Interviewer: Let's open on the two chains. The target is UPF0235 protein DCG48_13125, from Alphaproteobacteria.
Target sequence: MAGPFAPTAGGLSVRLRLTPGGRANRIEGVIPDADGGRVLKAQVTAAPEKGKANQALVKMLAKEWGIAKSGIEVVQGQTARNKTLLIRGDGAALAEAMTNWCKTKGWSFND
Starting binder: SEEIERLEARIRVLSRIRDILRDMNRKGDTRYLSEKEINEALFIVDMAIIRARRAIEEERARQ

Folding the sequences together gives this model.
Amino acid sequence: MAGPFAPTAGGLSVRLRLTPGGRANRIEGVIPDADGGRVLKAQVTAAPEKGKANQALVKMLAKEWGIAKSGIEVVQGQTARNKTLLIRGDGAALAEAMTNWCKTKGWSFND
Amino acid sequence: SEEIERLEARIRVLSRIRDILRDMNRKGDTRYLSEKEINEALFIVDMAIIRARRAIEEERARQ
């Protein structure tokens, strides 16, 4: 089953489920999604309106991964909880880095 | 440019460090670093290389 990270021509596609209006800004793990794939689960305190939750999400991920916010874009699901992000760059290199990052967290998205 | 050359040298050093870590990982060699520490180090080095390459792209776009 596919994990949340897929290399693309423009970089790395990241599938994610976002909970706005939560208690904390947190990246919570990798969870199964309704279509049998896996998604990264995250929570932000920001309200969902006017793109505030998306902005908080991108800021949190940029800090976690040590890259500029401008390198992360919400490309699908701007107003939905299920989102697709693009991390600009070398998709294969980014995918390997994200695999190692998940290993440091104890998160599995294969098998 | 001097900035690009510095960034390229940084990538060269980081790549050598990454090769050592990959070798330890492949061999299951946890005498000095735990499996978790090797994965943490690999993530740090991978992202440092990605950032340096991005900085080179940005510098070339200015020139």
How does the starting design sit?

Designer: It is a 63-residue minibinder, and its second helix does most of the work. Phe43 is the centre, resting on the target's Trp65, Ala97, Asn100 and Trp101. Towards one end of that helix, Asn39 lies on the target's Lys103, Glu40 on Thr104 and Leu42 on Asn100. Towards the other, Met47 meets Trp65, Ile50 meets Ala93 and Leu94, and Arg51 and Arg54 hydrogen-bond to the backbone of Gly66 and Arg88. Helix 1 adds a salt bridge from Arg22 to the target's Glu96. One awkward spot is Asp46: it hydrogen-bonds to Asn100 but sits near Glu96, which is also negative. Nothing here is measured in a lab: the structures are computed, and each effect is called from a structure prediction model's own score for the interface.

Interviewer: The first change is arginine 51 to proline, in helix 2. Does that variant represent an improvement in binding to the target?

Designer: Arg51 starts with a side-chain hydrogen bond to the backbone of Gly66. The prediction is no, a regression, so the parent sequence stays as it is. Pro51 only grazes the target's Ile67, and the modelled hydrogen bonds from Lys36, Asp46 and Arg54 disappear too. A likely reason is that proline fits poorly inside a helix and has no polar side chain to replace arginine's bond.

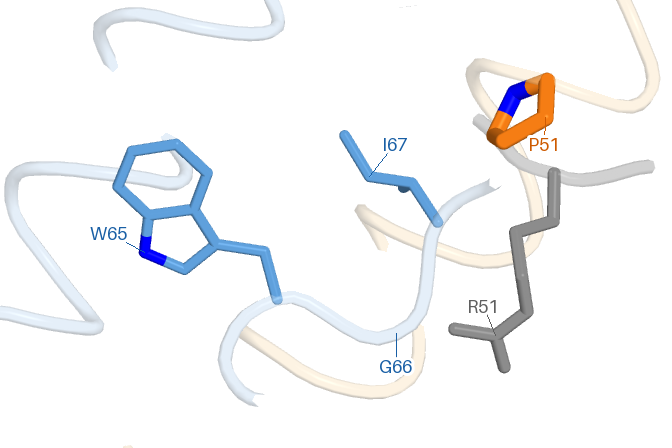
Arginine 51 to proline, with the old side chain in gray, the new one in orange and the target's Trp65, Gly66 and Ile67 in blue. Only one of the repeated predictions is pictured each time, with dashes for its possible hydrogen bonds; the text counts only contacts that most of the models share.

Interviewer: Next, two changes together: phenylalanine 43 to histidine and isoleucine 50 to valine. Phe43 covers Trp65, Ala97, Asn100 and Trp101, while Ile50 touches Ala93 and Leu94. True or false: compared with the parent sequence, this changes binding very little?

Designer: False; predicted binding deteriorates, and by a large margin. Neither new residue is placed with any confidence, so there are no new contacts to read. Histidine is smaller and more polar than phenylalanine, which probably suits a greasy, aromatic patch less well. Still, the pair can't be split here, so the blame can't be assigned. Both changes are dropped.

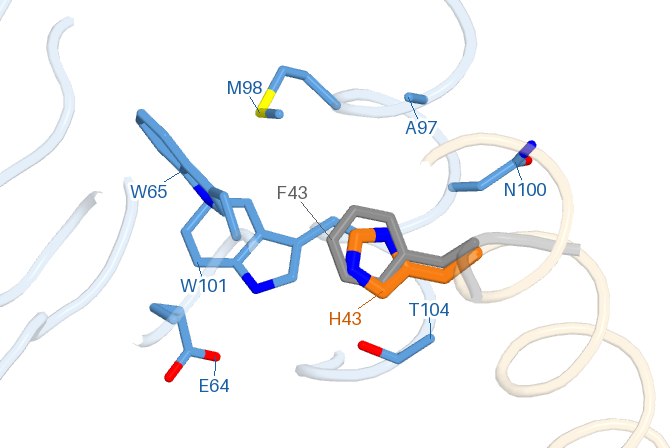
Phenylalanine 43 to histidine, shown with the target's Glu64, Trp65, Ala97, Met98, Asn100, Trp101 and Thr104.

Interviewer: Now position 50 alone, isoleucine to tyrosine. The isoleucine sits against Ala93 and Leu94. True or false: relative to the parent sequence, this would favor binding to the target?

Designer: True, according to the prediction, and plainly so. Tyr50 lies against the target's Ile67, Arg88 and Leu94, and its side chain hydrogen-bonds to the backbone of Arg88. Arg54 gives up its own bond to that backbone. Tyrosine probably helps because it pairs a broad aromatic ring with a polar hydroxyl. Tyr50 is carried forward in the parent sequence.

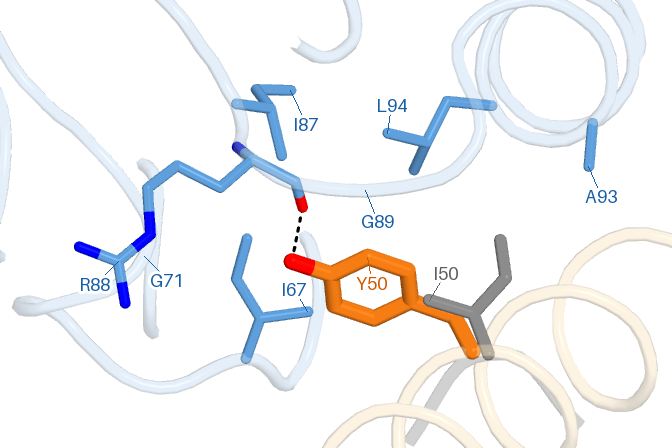
Isoleucine 50 to tyrosine, shown with the target's Ile67, Gly71, Ile87, Arg88, Gly89, Ala93 and Leu94.

Interviewer: Over to helix 1: arginine 22 to tyrosine. The arginine holds the salt bridge with the target's Glu96. Is the change tolerated without loss of affinity?

Designer: No, some affinity is predicted to be lost, and Arg22 stays. Tyr22 makes only marginal contact with Glu96. The likely cause is charge: tyrosine is neutral and can't replace a salt bridge to an acidic residue. The model also moves Asp46 out of Glu96's neighbourhood, but that relief doesn't rescue the variant.

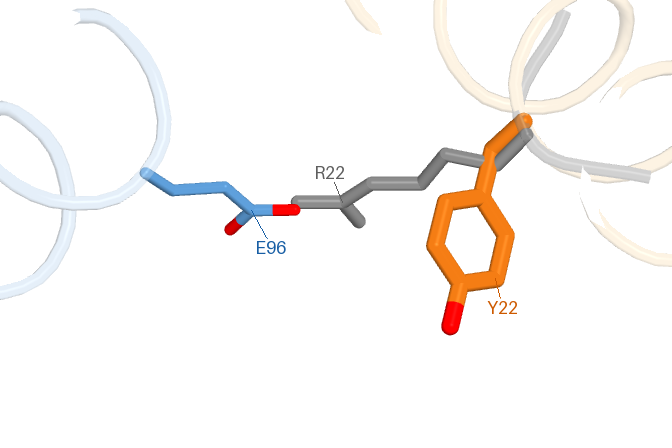
Arginine 22 to tyrosine, shown with the target's Glu96.

Interviewer: Position 22 again, this time arginine to valine, alongside leucine 42 to phenylalanine in helix 2. Arg22 pairs with Glu96 and Leu42 rests on Asn100. Does this variant represent an improvement?

Designer: No, a predicted regression, and neither change is kept. Val22 has no steady contact with the target, though Arg18 steps in with a salt bridge to Glu96. Phe42 still covers Asn100, but Asp46 loses its hydrogen bond there. Losing the charge at 22 is a plausible contributor, since the tyrosine variant also falls short, but the effect of Phe42 can't be separated out.

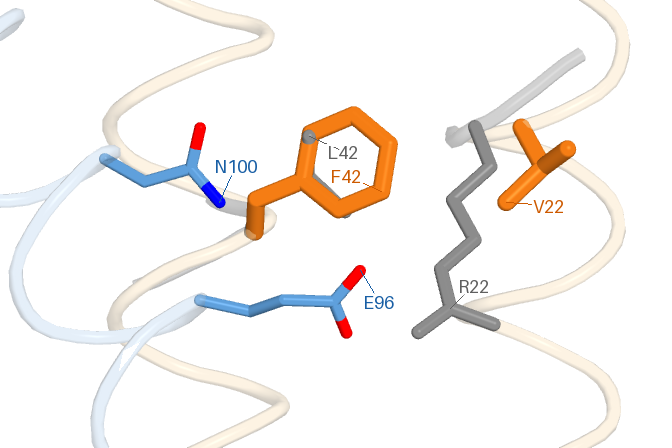
Arginine 22 to valine and leucine 42 to phenylalanine, shown with the target's Glu96 and Asn100.

Interviewer: Arginine 54 to glutamine, near the end of the contact stretch in helix 2. With Tyr50 in place, Arg54 no longer bonds to the target; it just sits near Arg88, positive beside positive. Does binding change very little?

Designer: True; the predicted difference is negligible, and the parent sequence keeps Arg54. Gln54 lightly brushes Arg88 and Gly89. Glutamine removes the like charge but gains no firm contact, which may be why little shifts.

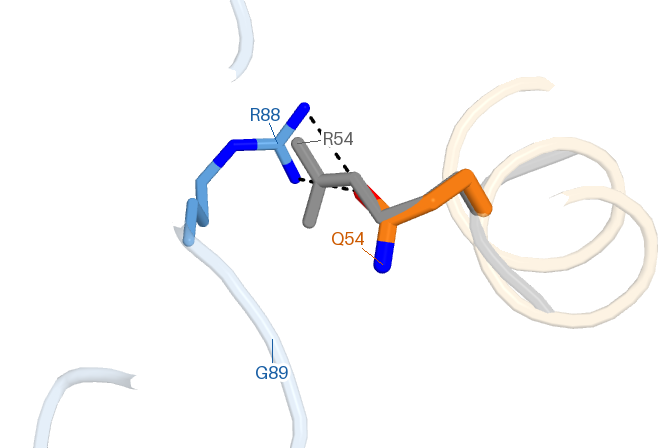
Arginine 54 to glutamine, shown with the target's Arg88 and Gly89.

Interviewer: Asparagine 39 to tyrosine. The asparagine lies on the target's Lys103. Would the change favor binding, relative to the parent sequence?

Designer: True, as predicted: a plain gain. Tyr39 stays on the same partner, Lys103, and Asp46 is no longer modelled close to Glu96. An aromatic ring offers more surface to a lysine's long chain and can also interact well with its positive charge, so that is the likely benefit. The parent sequence now carries Tyr39 as well as Tyr50.

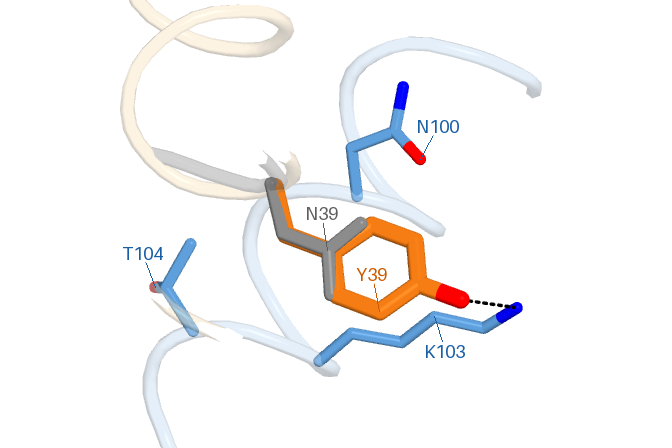
Asparagine 39 to tyrosine, shown with the target's Asn100, Lys103 and Thr104.

Interviewer: Right beside it, glutamate 40 to leucine. Glu40 touches Thr104. Is that tolerated without loss of affinity?

Designer: Yes, tolerated, with predicted affinity unchanged, so Glu40 remains in the parent sequence. Leu40 rests on Thr104 just as the glutamate does. Around it, Met47 gains Leu94, while Asp46 drifts back towards Glu96 and loses its bond to Asn100. Those shifts may offset one another.

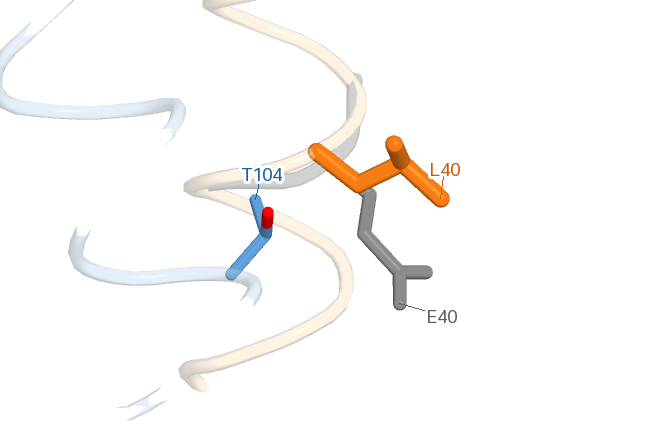
Glutamate 40 to leucine, shown with the target's Thr104.

Interviewer: Now a pair: tyrosine 39 to tryptophan and arginine 51 to tyrosine. Tyr39 lies on Lys103, and Arg51 bonds to the backbone of Gly66. Is it an improvement?

Designer: No, a regression, and a large one by prediction. The contacts don't readily explain its size. Trp39 reaches Asn100, Lys103 and Thr104, more than tyrosine does, and Tyr51 keeps the bond to Gly66. Elsewhere, Met47 loses Met98, Tyr50 loses its packing on Arg88, and Asp46 is close to Glu96 again. Which change does the harm is unresolved, and both are discarded.

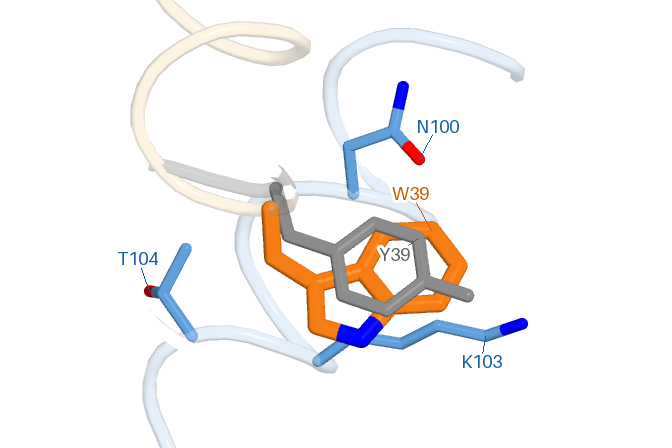
Tyrosine 39 to tryptophan, shown with the target's Asn100, Lys103 and Thr104.

Interviewer: Back to arginine 54, now to methionine. The arginine still sits near Arg88 without a bond. Does this leave binding much as it is?

Designer: True; predicted binding hardly moves, and Arg54 stays. Met54 does lie against Arg88, trading a like charge for a nonpolar contact. That swap seems to be worth little at this position.

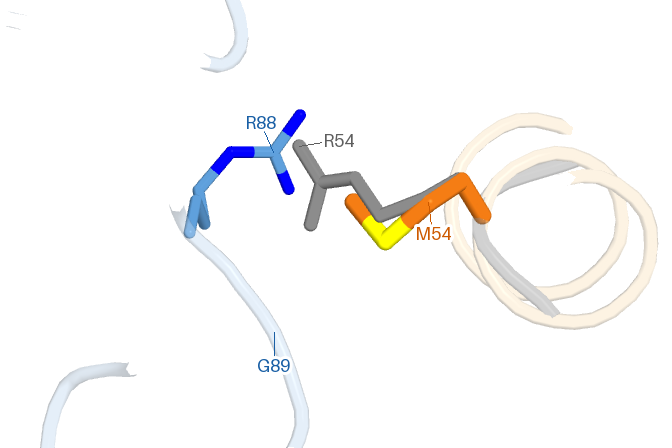
Arginine 54 to methionine, shown with the target's Arg88 and Gly89.

Interviewer: Tyrosine 50 to lysine. That tyrosine covers Ile67, Arg88 and Leu94 and bonds to the backbone of Arg88. Would lysine favor binding?

Designer: False; it is predicted to disfavor binding strongly, so Tyr50 stays. Lys50 keeps Ile67, Leu94 and the backbone bond, but no longer packs on Arg88. The probable problem is a second positive charge placed next to that arginine, along with the loss of the ring.

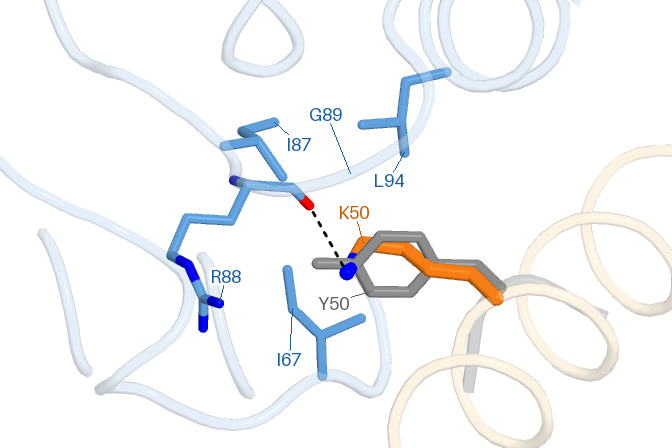
Tyrosine 50 to lysine, shown with the target's Ile67, Ile87, Arg88, Gly89 and Leu94.

Interviewer: Lysine 36 to arginine, at the start of the contact stretch in helix 2. The lysine hydrogen-bonds to the backbone of Thr104. Is the change tolerated?

Designer: Yes, with predicted affinity unchanged, and the parent sequence keeps Lys36. Arg36 makes the same bond to Thr104, and Met47 picks up Leu94. The two side chains are both long and positive, so a neutral result is unsurprising.

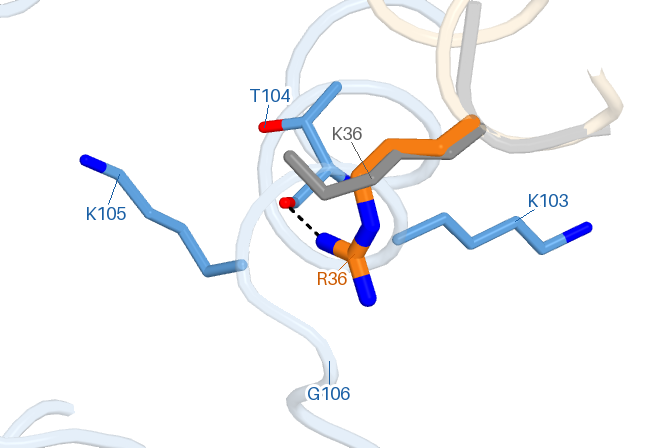
Lysine 36 to arginine, shown with the target's Lys103, Thr104, Lys105 and Gly106.

Interviewer: Arginine 10 to glutamate, in helix 1. The arginine has no steady contact with the target. Does reversing its charge improve binding?

Designer: No; predicted binding is neither better nor worse, and Arg10 stays. Glu10 has no steady contact either. The position is probably too far from the target for its charge to matter much.

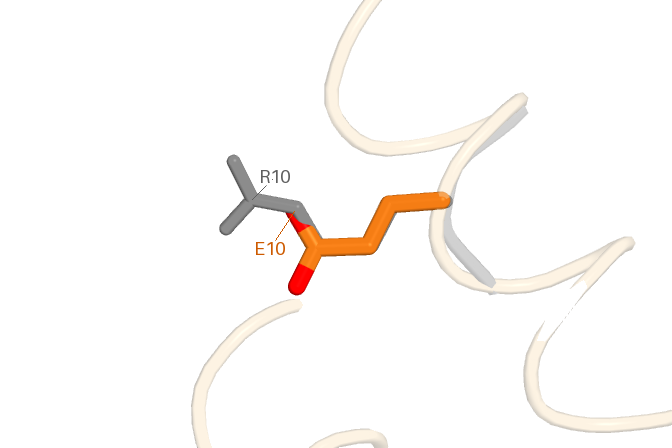
Arginine 10 to glutamate, where no target residue is close enough to be drawn.

Interviewer: Phenylalanine 43 returns, alone this time, changed to isoleucine. It rests on Trp65, Ala97 and Trp101. Is the effect on binding small?

Designer: False; predicted binding deteriorates badly, and Phe43 stays. Ile43 has no confidently modelled position, so its contacts can't be read. Isoleucine is nonpolar but smaller and not aromatic, so greasiness alone is probably not enough between two tryptophans.

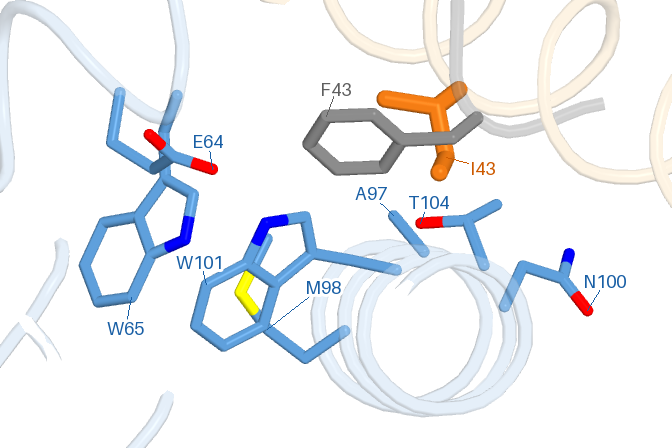
Phenylalanine 43 to isoleucine, shown with the target's Glu64, Trp65, Ala97, Met98, Asn100, Trp101 and Thr104.

Interviewer: Glutamate 40 to leucine comes back, now with aspartate 46 to leucine. Glu40 touches Thr104; Asp46 touches Ala97 and bonds to Asn100. Would the pair favor binding?

Designer: True, by prediction, and plainly. Leu40 stays on Thr104, Leu46 lies against Glu96 and Ala97, and Met47 gains Leu94 and Ala97. Leu40 alone is neutral on this same parent sequence, so the gain depends on Leu46, alone or in combination. Leucine probably suits Ala97 and takes a negative charge away from Glu96, at the price of the Asn100 bond. Both leucines join the parent sequence.

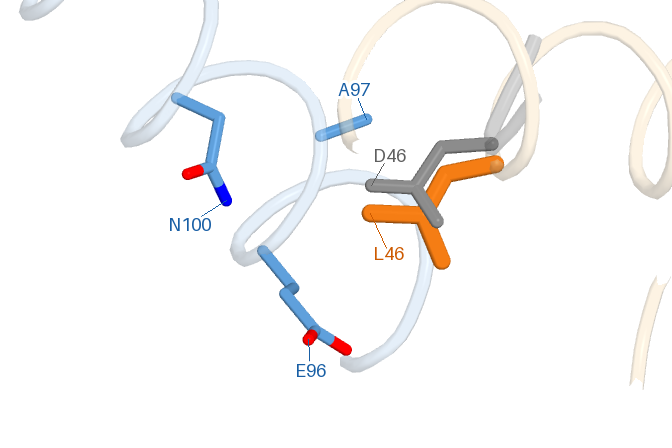
Aspartate 46 to leucine, shown with the target's Glu96, Ala97 and Asn100.

Interviewer: And arginine 54 to serine, with the arginine still beside Arg88. Is it tolerated without loss of affinity?

Designer: Yes, tolerated, with predicted affinity unchanged; Arg54 remains. Ser54 is too short to hold any steady contact with the target. Like glutamine and methionine before it, it suggests that this side chain contributes little once Tyr50 is present.

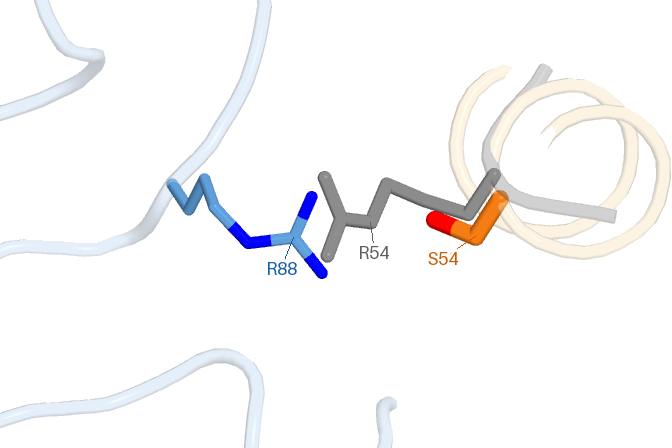
Arginine 54 to serine, shown with the target's Arg88.

Interviewer: So which design ends up on top?

Designer: The parent sequence as it now stands: the starting design with Tyr39, Leu40, Leu46 and Tyr50. It is predicted to bind far better than the start, with a confidently modelled interface, though whether it really binds is unknown.
Final binder: SEEIERLEARIRVLSRIRDILRDMNRKGDTRYLSEKEIYLALFIVLMAIYRARRAIEEERARQ

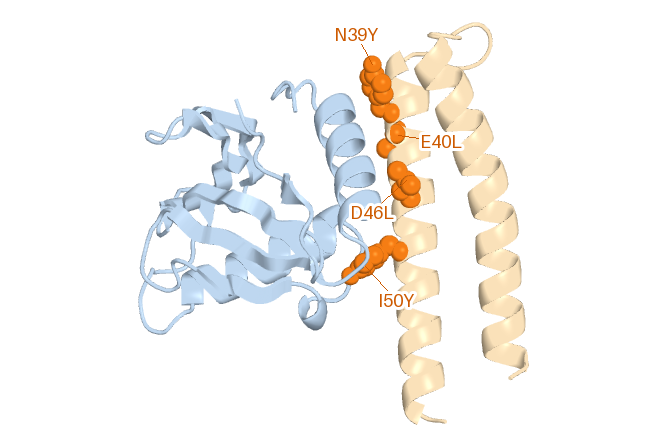
The whole final complex, with the target in pale blue, the binder in pale orange and the side chains that differ from the start as orange spheres.

Interviewer: What does this target want from a binder?

Designer: The predictions favor one helix laid along the target's tryptophan-lined patch, with a large aromatic at its centre. Position 43 wants phenylalanine: isoleucine fails badly alone, and histidine fails in a pair. Position 50 favors tyrosine, which combines ring and hydrogen bond beside Arg88; avoid a positive charge there. Position 39 favors tyrosine over asparagine on Lys103, while tryptophan remains unsettled because it is only tried with a change at 51. Position 46 seems to prefer a nonpolar side chain to an acid near Glu96, and position 40 accepts either leucine or glutamate.

Around that core, keep arginine at 22 to answer Glu96; both variants lacking it do worse, though one carries a second change. Keep arginine at 51 for Gly66, and avoid proline there. Position 36 takes either lysine or arginine, and positions 54 and 10 look permissive, so they are poor places to seek large gains.